# Designing an antibody against a YrhB family protein

The target is a YrhB family protein from Comamonadaceae. The site of interest spans its first helix, a neighbouring stretch of short helix and loop, and part of a helix near the C-terminus.

Target sequence: MIDYIEALRIAENYVQHLAEVANDDFQIILEDTKEVEKGWLFFFNTSEFIKSGNQLYALAGNGPFLVRRNADVCQLPSSPDWKEVLDIID

Starting antibody Fv: VH: QVQLVQSGAEVKKPGASVKVSCRASGYTFTEYLIHWVRQAPGQGLEWMGWSFSYNGETNYTQKFQGRVTLTTDTSINTAYMELSRLRPDDTAVYYCARLHTVRREDDDDDPWGQGTLVTVSS VL: QSVLTQPPSASGSPGQSVTISCTGTSNDFEGSDDVSWYQHHPGKAPKLMIYEVSKRPSGVPDRFSGSKSGNTASLTVSGLQAEDEADYYCNSPIYPQHRVFGGGTKLTVL

Here is the predicted structure of the unmutated complex.
Amino acid sequence: MIDYIEALRIAENYVQHLAEVANDDFQIILEDTKEVEKGWLFFFNTSEFIKSGNQLYALAGNGPFLVRRNADVCQLPSSPDWKEVLDIID
Amino acid sequence: QVQLVQSGAEVKKPGASVKVSCRASGYTFTEYLIHWVRQAPGQGLEWMGWSFSYNGETNYTQKFQGRVTLTTDTSINTAYMELSRLRPDDTAVYYCARLHTVRREDDDDDPWGQGTLVTVSS
Amino acid sequence: QSVLTQPPSASGSPGQSVTISCTGTSNDFEGSDDVSWYQHHPGKAPKLMIYEVSKRPSGVPDRFSGSKSGNTASLTVSGLQAEDEADYYCNSPIYPQHRVFGGGTKLTVL
């Protein structure tokens, strides 16, 4: 079973991969991270939006992702709300 | 039990710097942000910034960019706030706090330090 | 002026209910599930009363409740007691600052 710091390392690597695919610069929103029963839910956006708050740089459709306590990464959709999705997935 | 214990009151002249310490105990220091909040006499609470001891990352409000430095020393579980070029309107009680930034299912409290009065007068 | 607006004061008689509002205009606040309320008695550290909009920490009486609709979060204090006289602050993540306190509300128990 991993701890939060290990989950954060996994999440950083995952977001780095998403950024590379999108040819953009993303960051985890550290203050939005939620620990849930199934693991840790991470939220992210462009580095520019996180820094400036400028909505022109805000991603659309960027659902959060879950890092499970066994280190698996599960991308969630942006809809429906993550609270509903967590009740359905394993 | 979680505790945040701050350094004692300070009296400074305008133009000086002050460094307030915040020693943490009772939890894993590297897993939480430490926030700094101040309250000037007759004013509300004002958020200044946070530091993350895991990787040294910080964030400040624009008001304090260039004057505030937030650091941590993980060997003694201590966070520091240094404010430079002090002015009389920097007179305030300065708090450190572990605000809700990383949630645990069974962790439903935000511990605060006791506050540190910094008085800036000639 | 804070980007989160609270009335500067509120009052009620013992046993009554009072609701304190916290209103923002940003998309970050409208979508936020992370609104907290702090009680601050002068000379003491602030105390968390509500987190995640409506959750109460252990030890906080159930006469304190929170809600949010759109851009307005609310703290309701029912069954007012003398010890409830304090300053109350809402708090939420709002970019770029990442954390913002409302301007505060002084609650007086008459």
């Amino acid at each position: 079973m991993i701890d939060y710091i290990e989950a954060l390392r996994i999440a950083e690597n995952y977001v780095q991969h998403l950024a590379e695919v999108a040819n953009d610069d993303f960051q985890i929103i550290l203050e939005d991270t939620k620990e849930v029963e199934k693991g840790w839910l991470f939220f992210f956006n462009t580095s520019e939006f996180i820094k400036s708050g400028n909505q022109l740089y805000a991603l659309a459709g960027n659902g959060p992702f879950l890092v499970r306590r066994n280190a698996d990464v599960c991308q969630l959709p942006s809809s429906p709300d993550w609270k509903e999705v967590l009740d359905i997935i394993d | 039990q979680v505790q945040l214990v701050q350094s004692g009151a300070e009296v400074k002249k305008p133009g000086a710097s002050v460094k307030v310490s915040c020693r943490a105990s009772g939890y894993t220091f590297t897993e939480y942000l430490i926030h700094w909040v101040r309250q000037a006499p007759g004013q509300g609470l004002e958020w200044m910034g946070w530091s993350f001891s895991y990787n040294g990352e910080t964030n400040y409000t624009q008001k304090f960019q260039g004057r505030v430095t937030l650091t941590t020393d993980t060997s003694i579980n201590t966070a520091y706030m240094e404010l430079s070029r002090l002015r009389p309107d920097d007179t305030a009680v300065y708090y450190c706090a572990r605000l809700h930034t990383v949630r645990r299912e069974d962790d439903d409290d935000d511990p605060w330090g006791q506050g540190t009065l910094v008085t800036v007068s000639s | 002026q804070s980007v989160l607006t609270q009335p500067p004061s509120a009052s009620g008689s013992p046993g009554q209910s009072v609701t304190i509002s916290c209103t923002g205009t940003s998309n970050d606040f409208e979508g936020s599930d992370d609104v907290s309320w702090y009680q601050h008695h002068p000379g003491k550290a602030p105390k968390l009363m509500i987190y995640e909009v409506s959750k109460r920490p252990s030890g906080v009486p159930d006469r304190f409740s929170g809600s949010k609709s759109g851009n307005t979060a609310s703290l309701t204090v029912s069954g007012l007691q003398a010890e409830d006289e304090a300053d109350y602050y809402c708090n939420s993540p709002i970019y770029p600052q990442h954390r913002v306190f409302g301007g505060g509300t002084k609650l007086t128990v008459l």

Residues are numbered sequentially along each chain, without an antibody numbering scheme. All structures and binding changes here are predictions, not measurements. Each mutant is made from, and compared with, the best design so far, called the working design.

## The heavy-chain loops around target L30

Does heavy-chain T101F+R104K compromise binding?

Result: Yes, predicted binding is severely compromised. In CDR-H3, T101 only grazes target L30, E31 and T33, and R104 grazes target E35. The mutant cannot be placed reliably on the target. A phenyl ring may be too bulky at 101, but either edit could be responsible.

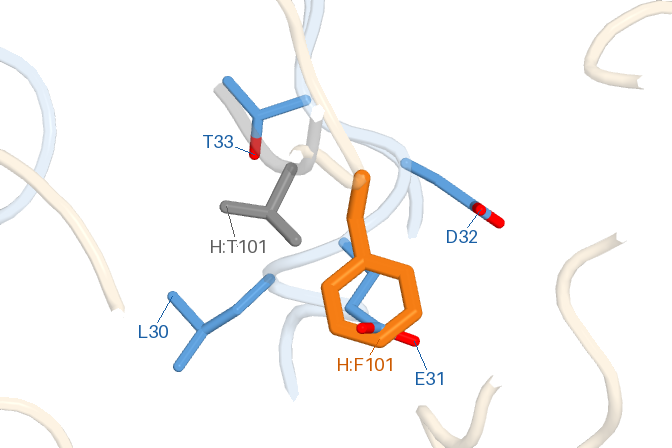
Heavy-chain T101F, laid onto the earlier pose, by target L30, E31 and T33, with the old side chain gray, the new orange and the target blue. In every panel, a dashed line is a polar contact in that particular model; a bond that most other predictions lack is treated as absent in the text.

Would you expect heavy-chain F52L+T101V to help engage the target?

Result: No, it should greatly hinder engagement. F52, in CDR-H2, rests against target L8 and L30, and the mutant has no dependable binding mode. Leucine may cover that greasy patch less well, while valine removes the hydroxyl at 101.

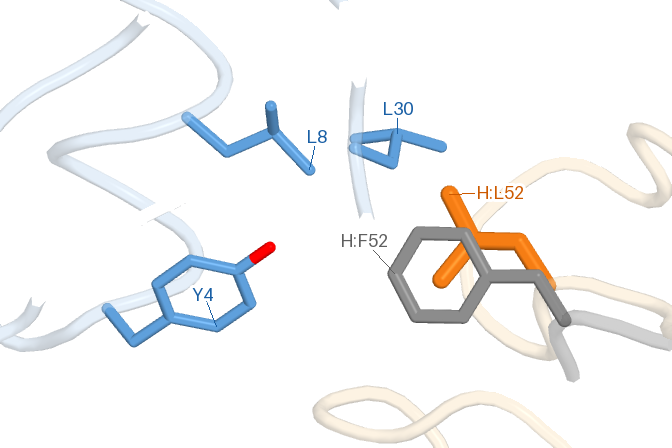
Heavy-chain F52L beside target Y4, L8 and L30.

With heavy-chain R103W+E105M, is binding increased, decreased or unchanged?

Result: Increased, by prediction, and both edits are carried forward. R103 merely brushed target E35, and E105 had no lasting contact. W103 now lies against target Y4, L30 and T33, hydrogen-bonds to the L30 backbone, and uses its own backbone to bond with target W40. M105 lies along target E35, V36 and E37, with a backbone hydrogen bond to E35.

Heavy-chain V102 also trades target Y4 for K34 and pairs backbones with E35. The loop probably gains from burying more surface and from losing a negative charge near two target glutamates.

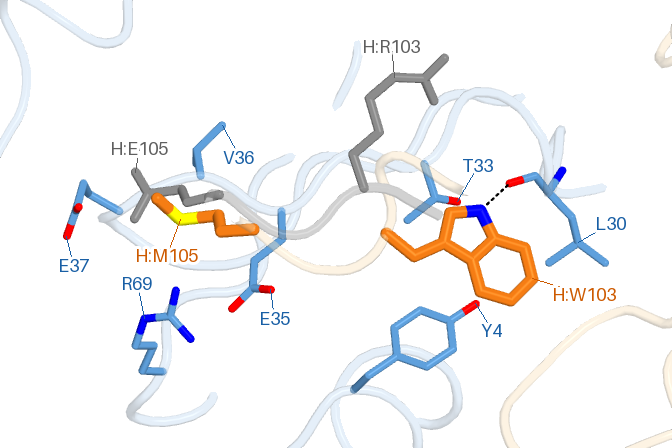
Heavy-chain R103W+E105M with target Y4, L30, T33 and E35 to E37.

## CDR-H1 and the edges of the site

Is heavy-chain E31K+L33Y worth making?

Result: Probably not; binding is predicted to fall sharply. Heavy-chain E31 sits against target I5, and heavy-chain L33 against target E31. Lysine might seem a good partner for the nearby target D3, yet no trustworthy complex emerges. Tyrosine may crowd position 33, though the pair leaves the cause open.

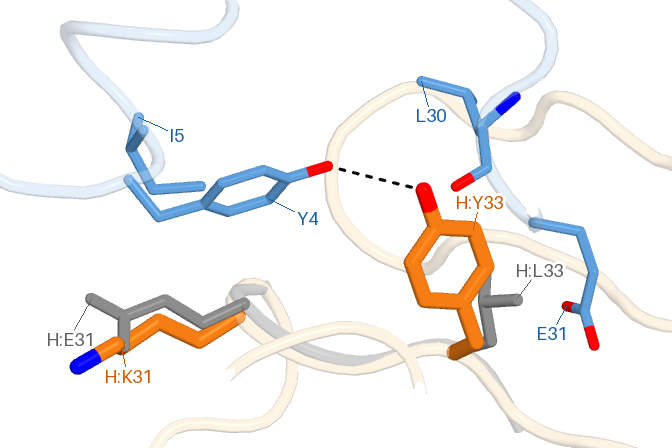
Heavy-chain E31K+L33Y near target Y4, I5, L30 and E31.

Would skipping heavy-chain E57V+M105F mean missing a better binder?

Result: No, predicted binding declines. Position 57 loses its faint touch on target Q27 and L30, while F105 keeps methionine's contacts. Nearby, heavy-chain V102 leaves target K34, and W103 loses its hydrogen bond to target L30. The rigid ring may be unsettling the loop.

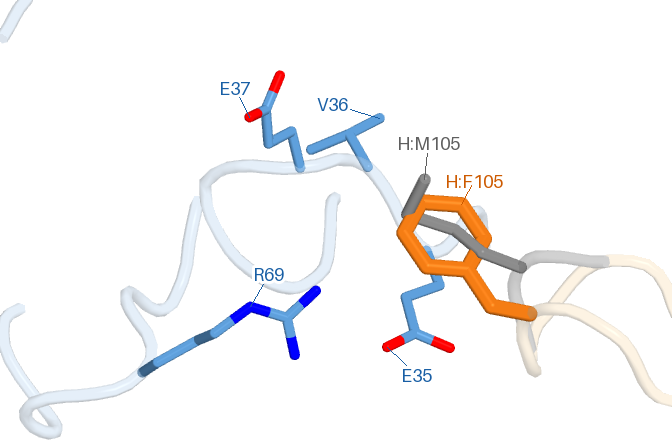
Heavy-chain M105F beside target E35, V36, E37 and R69.

Heavy-chain L33I + light-chain D33E beats the working design: agree or disagree?

Result: Disagree; it is predicted to bind far worse. The original leucine touches target E31, and the aspartate forms a salt bridge with target K83. The mutant's placement is too uncertain to read contacts from. Both edits preserve chemistry, so branching or reach may matter.

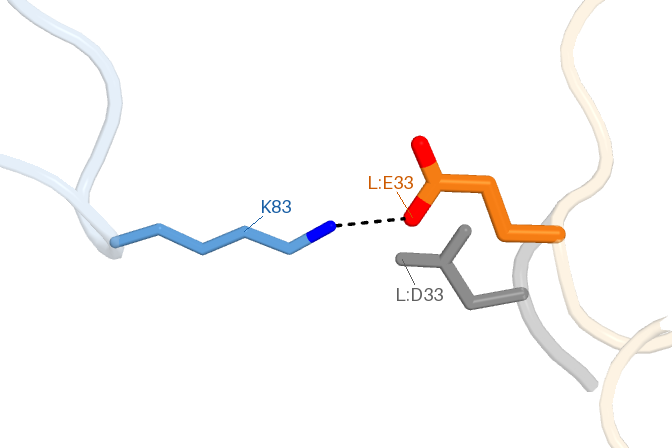
Light-chain D33E next to target K83.

## CDR-H2 and the target's first helix

Does heavy-chain N55L+R104F compromise binding?

Result: It doesn't; predicted binding is much stronger, and both edits join the working design. N55 hardly reached target E12, whereas L55 settles against target L8 and L30. R104 had come to rest on target Y4, and F104 keeps that contact. Both edits put nonpolar side chains on largely nonpolar surface, which plausibly explains the gain, though their shares are unknown.

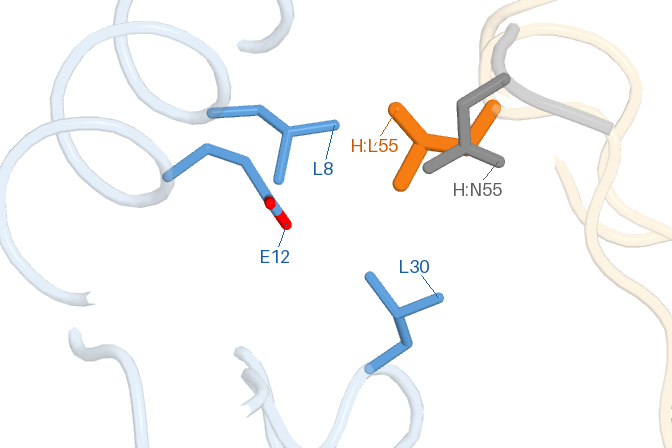
Heavy-chain N55L with target L8, E12 and L30.

Would you expect heavy-chain Y54K + light-chain D33F to help engagement?

Result: No, it should hinder it badly. Y54 covers target I5 and L8, and D33 pairs with target K83. The mutant yields no credible complex. Each edit looks mismatched: one brings charge to a hydrophobic patch, and the other removes a lysine's charged partner.

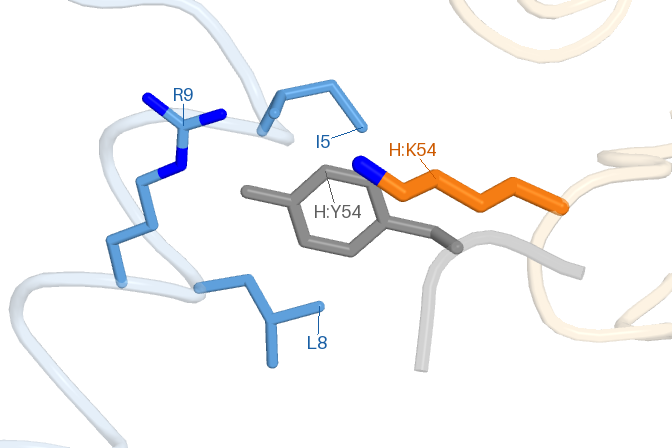
Heavy-chain Y54K near target I5, L8 and R9.

Does heavy-chain F52R leave binding increased, decreased or unchanged?

Result: Greatly decreased, by prediction. This edit alone is enough to leave the antibody without a reliable position. Target L8 and L30, which cradled the phenyl ring, probably offer nothing to compensate for burying a charge.

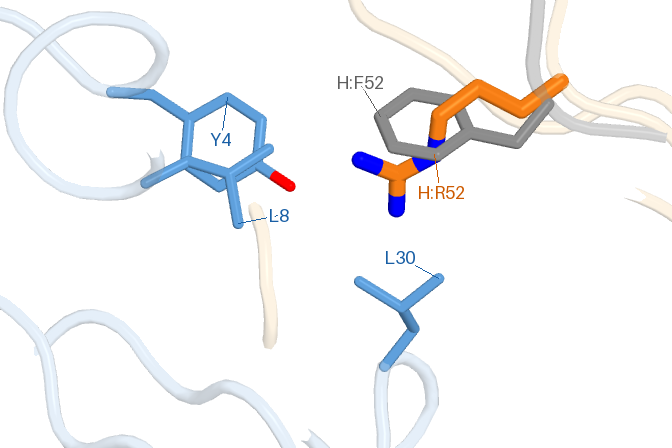
Heavy-chain F52R, laid onto the earlier pose, by target Y4, L8 and L30.

Is heavy-chain W50R+F52M worth a try?

Result: Probably not; a large loss of binding is expected. W50 lies against target L30 and E31, beside F52 on target L8 and L30. Arginine could in principle pair with that glutamate, but no convincing binding mode appears. Removing both rings may leave target L30 poorly covered.

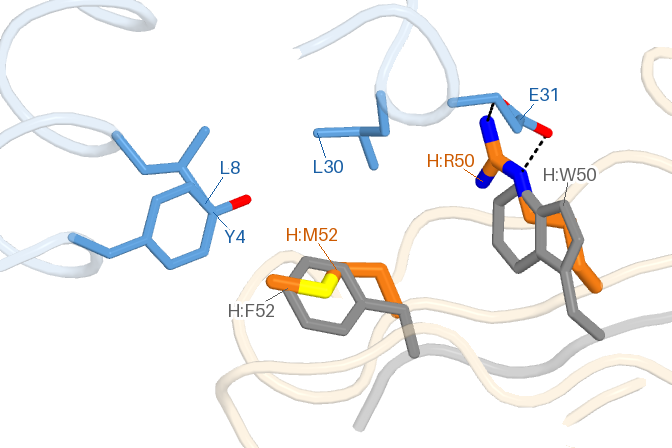
Heavy-chain W50R+F52M with target Y4, L8, L30 and E31.

## CDR-H3 and the light-chain contacts

Would passing over heavy-chain F104L mean missing a better binder?

Result: No, binding is predicted to weaken. Both side chains touch target Y4, so the contacts alone do not explain the loss. A flat aromatic ring probably fits against tyrosine better than branched leucine does.

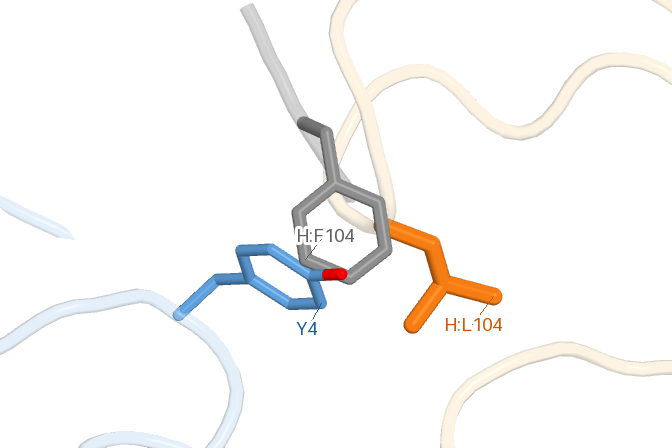
Heavy-chain F104L by target Y4, with the old binder laid onto the new pose.

Heavy-chain V102W + light-chain Q97L makes a better binder: agree or disagree?

Result: Disagree; its predicted binding is far worse. W102 keeps valine's contacts with target K34 and E35 and adds target W82. L97 still touches target I29 and I50 but loses glutamine's hydrogen bond to the target L30 backbone. Target E31 gains a hydrogen bond from heavy-chain W50 and loses its salt bridge with light-chain R99. The lost polar links may outweigh the added packing.

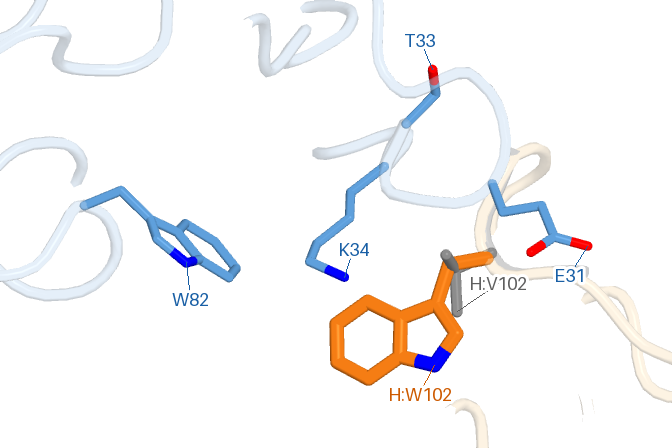
Heavy-chain V102W among target E31, T33, K34 and W82.

Does the reversion heavy-chain W103R compromise binding?

Result: Yes, heavily, according to the prediction. Arginine still touches target Y4 and T33, but gives up packing on L30 and the hydrogen bonds to L30 and W40. This single edit shows that tryptophan matters in its own right, probably by combining a broad ring with a hydrogen-bond donor.

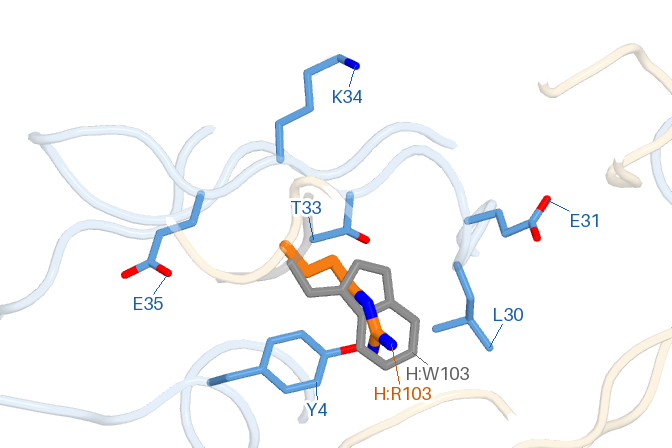
Heavy-chain W103R with target Y4, L30, T33 and E35.

Would you expect heavy-chain F52L + light-chain R99Q to aid engagement?

Result: No, engagement should suffer greatly. The edits remove the ring on target L8 and L30 and the charge that pairs with target E31, and the complex can no longer be modelled with confidence. F52L has now fared badly with two different partners, which casts suspicion on it without isolating it.

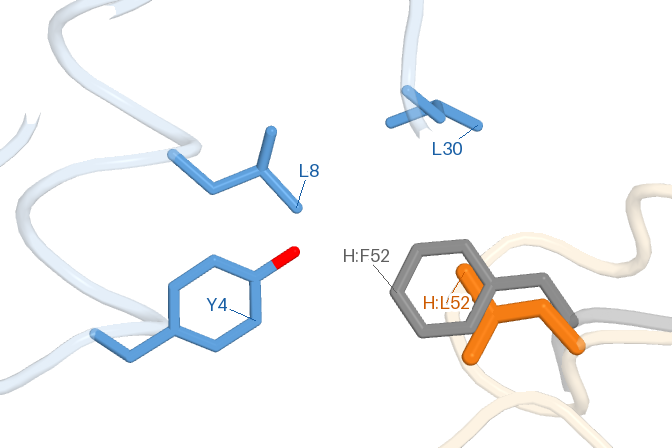
Heavy-chain F52L, laid onto the earlier pose, near target Y4, L8 and L30.

How would you classify binding after heavy-chain M105L + light-chain P96H: increased, decreased or unchanged?

Result: About unchanged in the prediction, so the working design stays. L105 keeps methionine's hold on target E35 and V36 but misses E37. P96 rested on target I50, whereas H96 touches target G53 and hydrogen-bonds to the backbones of both. The edits may each be neutral, or they may cancel.

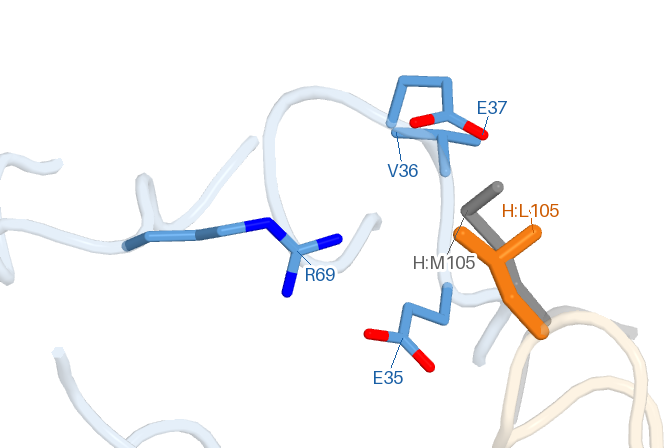
Heavy-chain M105L beside target E35, V36 and E37.

Is heavy-chain V102L worth making?

Result: Probably, yes. A gain in binding is predicted, and the edit is kept. Like valine, leucine rests on target K34 and pairs backbones with E35. Heavy-chain E31 is no longer close to the like-charged target D3, and heavy-chain W50 gains a hydrogen bond to target E31. That bond also appeared in the V102W mutant, so it cannot guarantee a gain. Leucine may simply fit the lysine's hydrocarbon stem better.

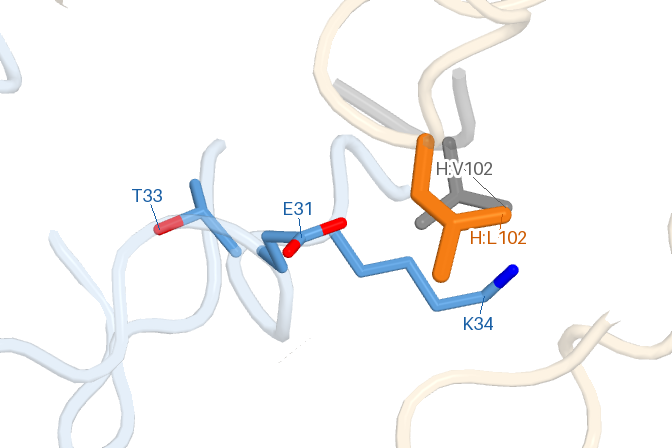
Heavy-chain V102L near target E31, T33 and K34.

## Heavy-chain positions 52 and 105

With L102 in place, would dropping heavy-chain F52R mean missing a better binder?

Result: No, predicted binding again falls steeply. With the ring gone from target L8 and L30, the antibody finds no dependable position. The improved CDR-H3 apparently cannot make up for arginine at this nonpolar spot.

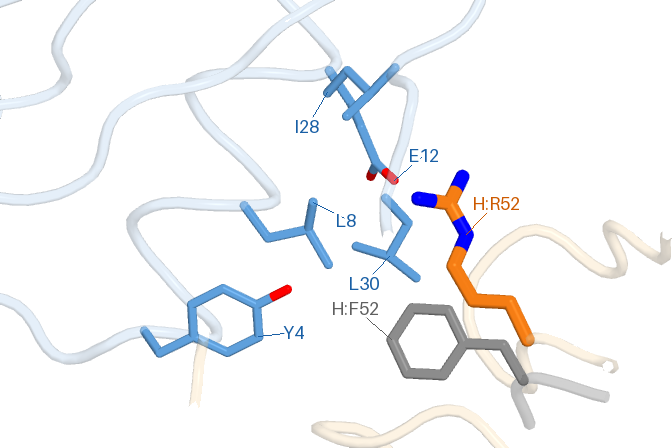
Heavy-chain F52R with target Y4, L8, E12 and L30.

Heavy-chain F52W+M105I improves on the working design: agree or disagree?

Result: Disagree; it is predicted to bind much worse. W52 adds target Y4 to its contacts with L8 and L30, while I105 holds target E35 and V36 but loses E37. The antibody shifts: heavy-chain E31, W50 and Y54 lose their packing on target I5, L30 and L8, respectively. The larger ring may push its neighbours away, though isoleucine could contribute.

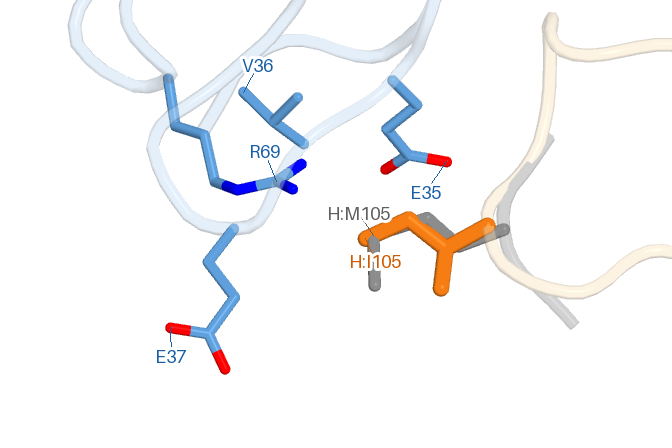
Heavy-chain M105I beside target E35, V36, E37 and R69.

## What this target wants

The best design carries heavy-chain N55L+V102L+R103W+R104F+E105M. It has a confidently modelled interface and is predicted to bind far better than the start.

Final sequences: VH: QVQLVQSGAEVKKPGASVKVSCRASGYTFTEYLIHWVRQAPGQGLEWMGWSFSYLGETNYTQKFQGRVTLTTDTSINTAYMELSRLRPDDTAVYYCARLHTLWFMDDDDDPWGQGTLVTVSS VL: QSVLTQPPSASGSPGQSVTISCTGTSNDFEGSDDVSWYQHHPGKAPKLMIYEVSKRPSGVPDRFSGSKSGNTASLTVSGLQAEDEADYYCNSPIYPQHRVFGGGTKLTVL

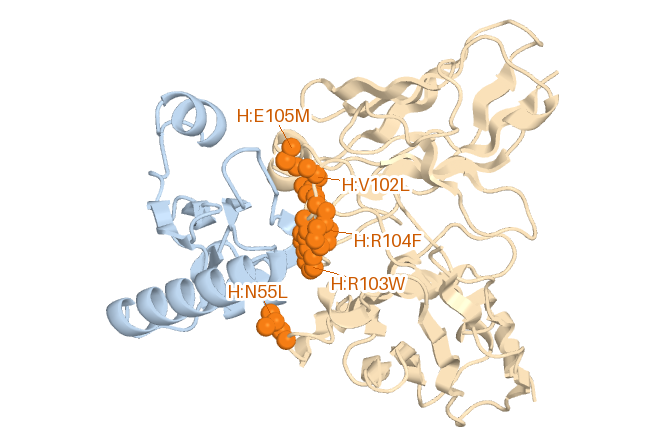
The final complex, with the target pale blue, the binder pale orange and side chains that differ from the start as orange spheres.

The predictions favor a close-fitting hydrophobic cover over target Y4, I5, L8 and L30. Heavy-chain W50, F52, Y54 and L55 supply it from CDR-H2, with W103 and F104 from CDR-H3. Single edits support phenylalanine over arginine at 52, tryptophan over arginine at 103, and phenylalanine over leucine at 104.

Along target K34 to E37, they favor medium-sized nonpolar side chains: leucine at heavy-chain 102 and methionine, or perhaps leucine, at 105, both with backbone hydrogen bonds to target E35. Salt bridges complete the modelled interface, joining light-chain D33, E52 and R99 to target K83, K34 and E31, respectively, though none was tested alone.

The predictions argue against charge on the hydrophobic patch and against replacing heavy-chain F52, since every mutant that did so fared far worse. They also discourage bulk for its own sake: mutants with larger rings at heavy-chain 33, 52, 101, 102 or 105 all lost ground, although each carried a second edit.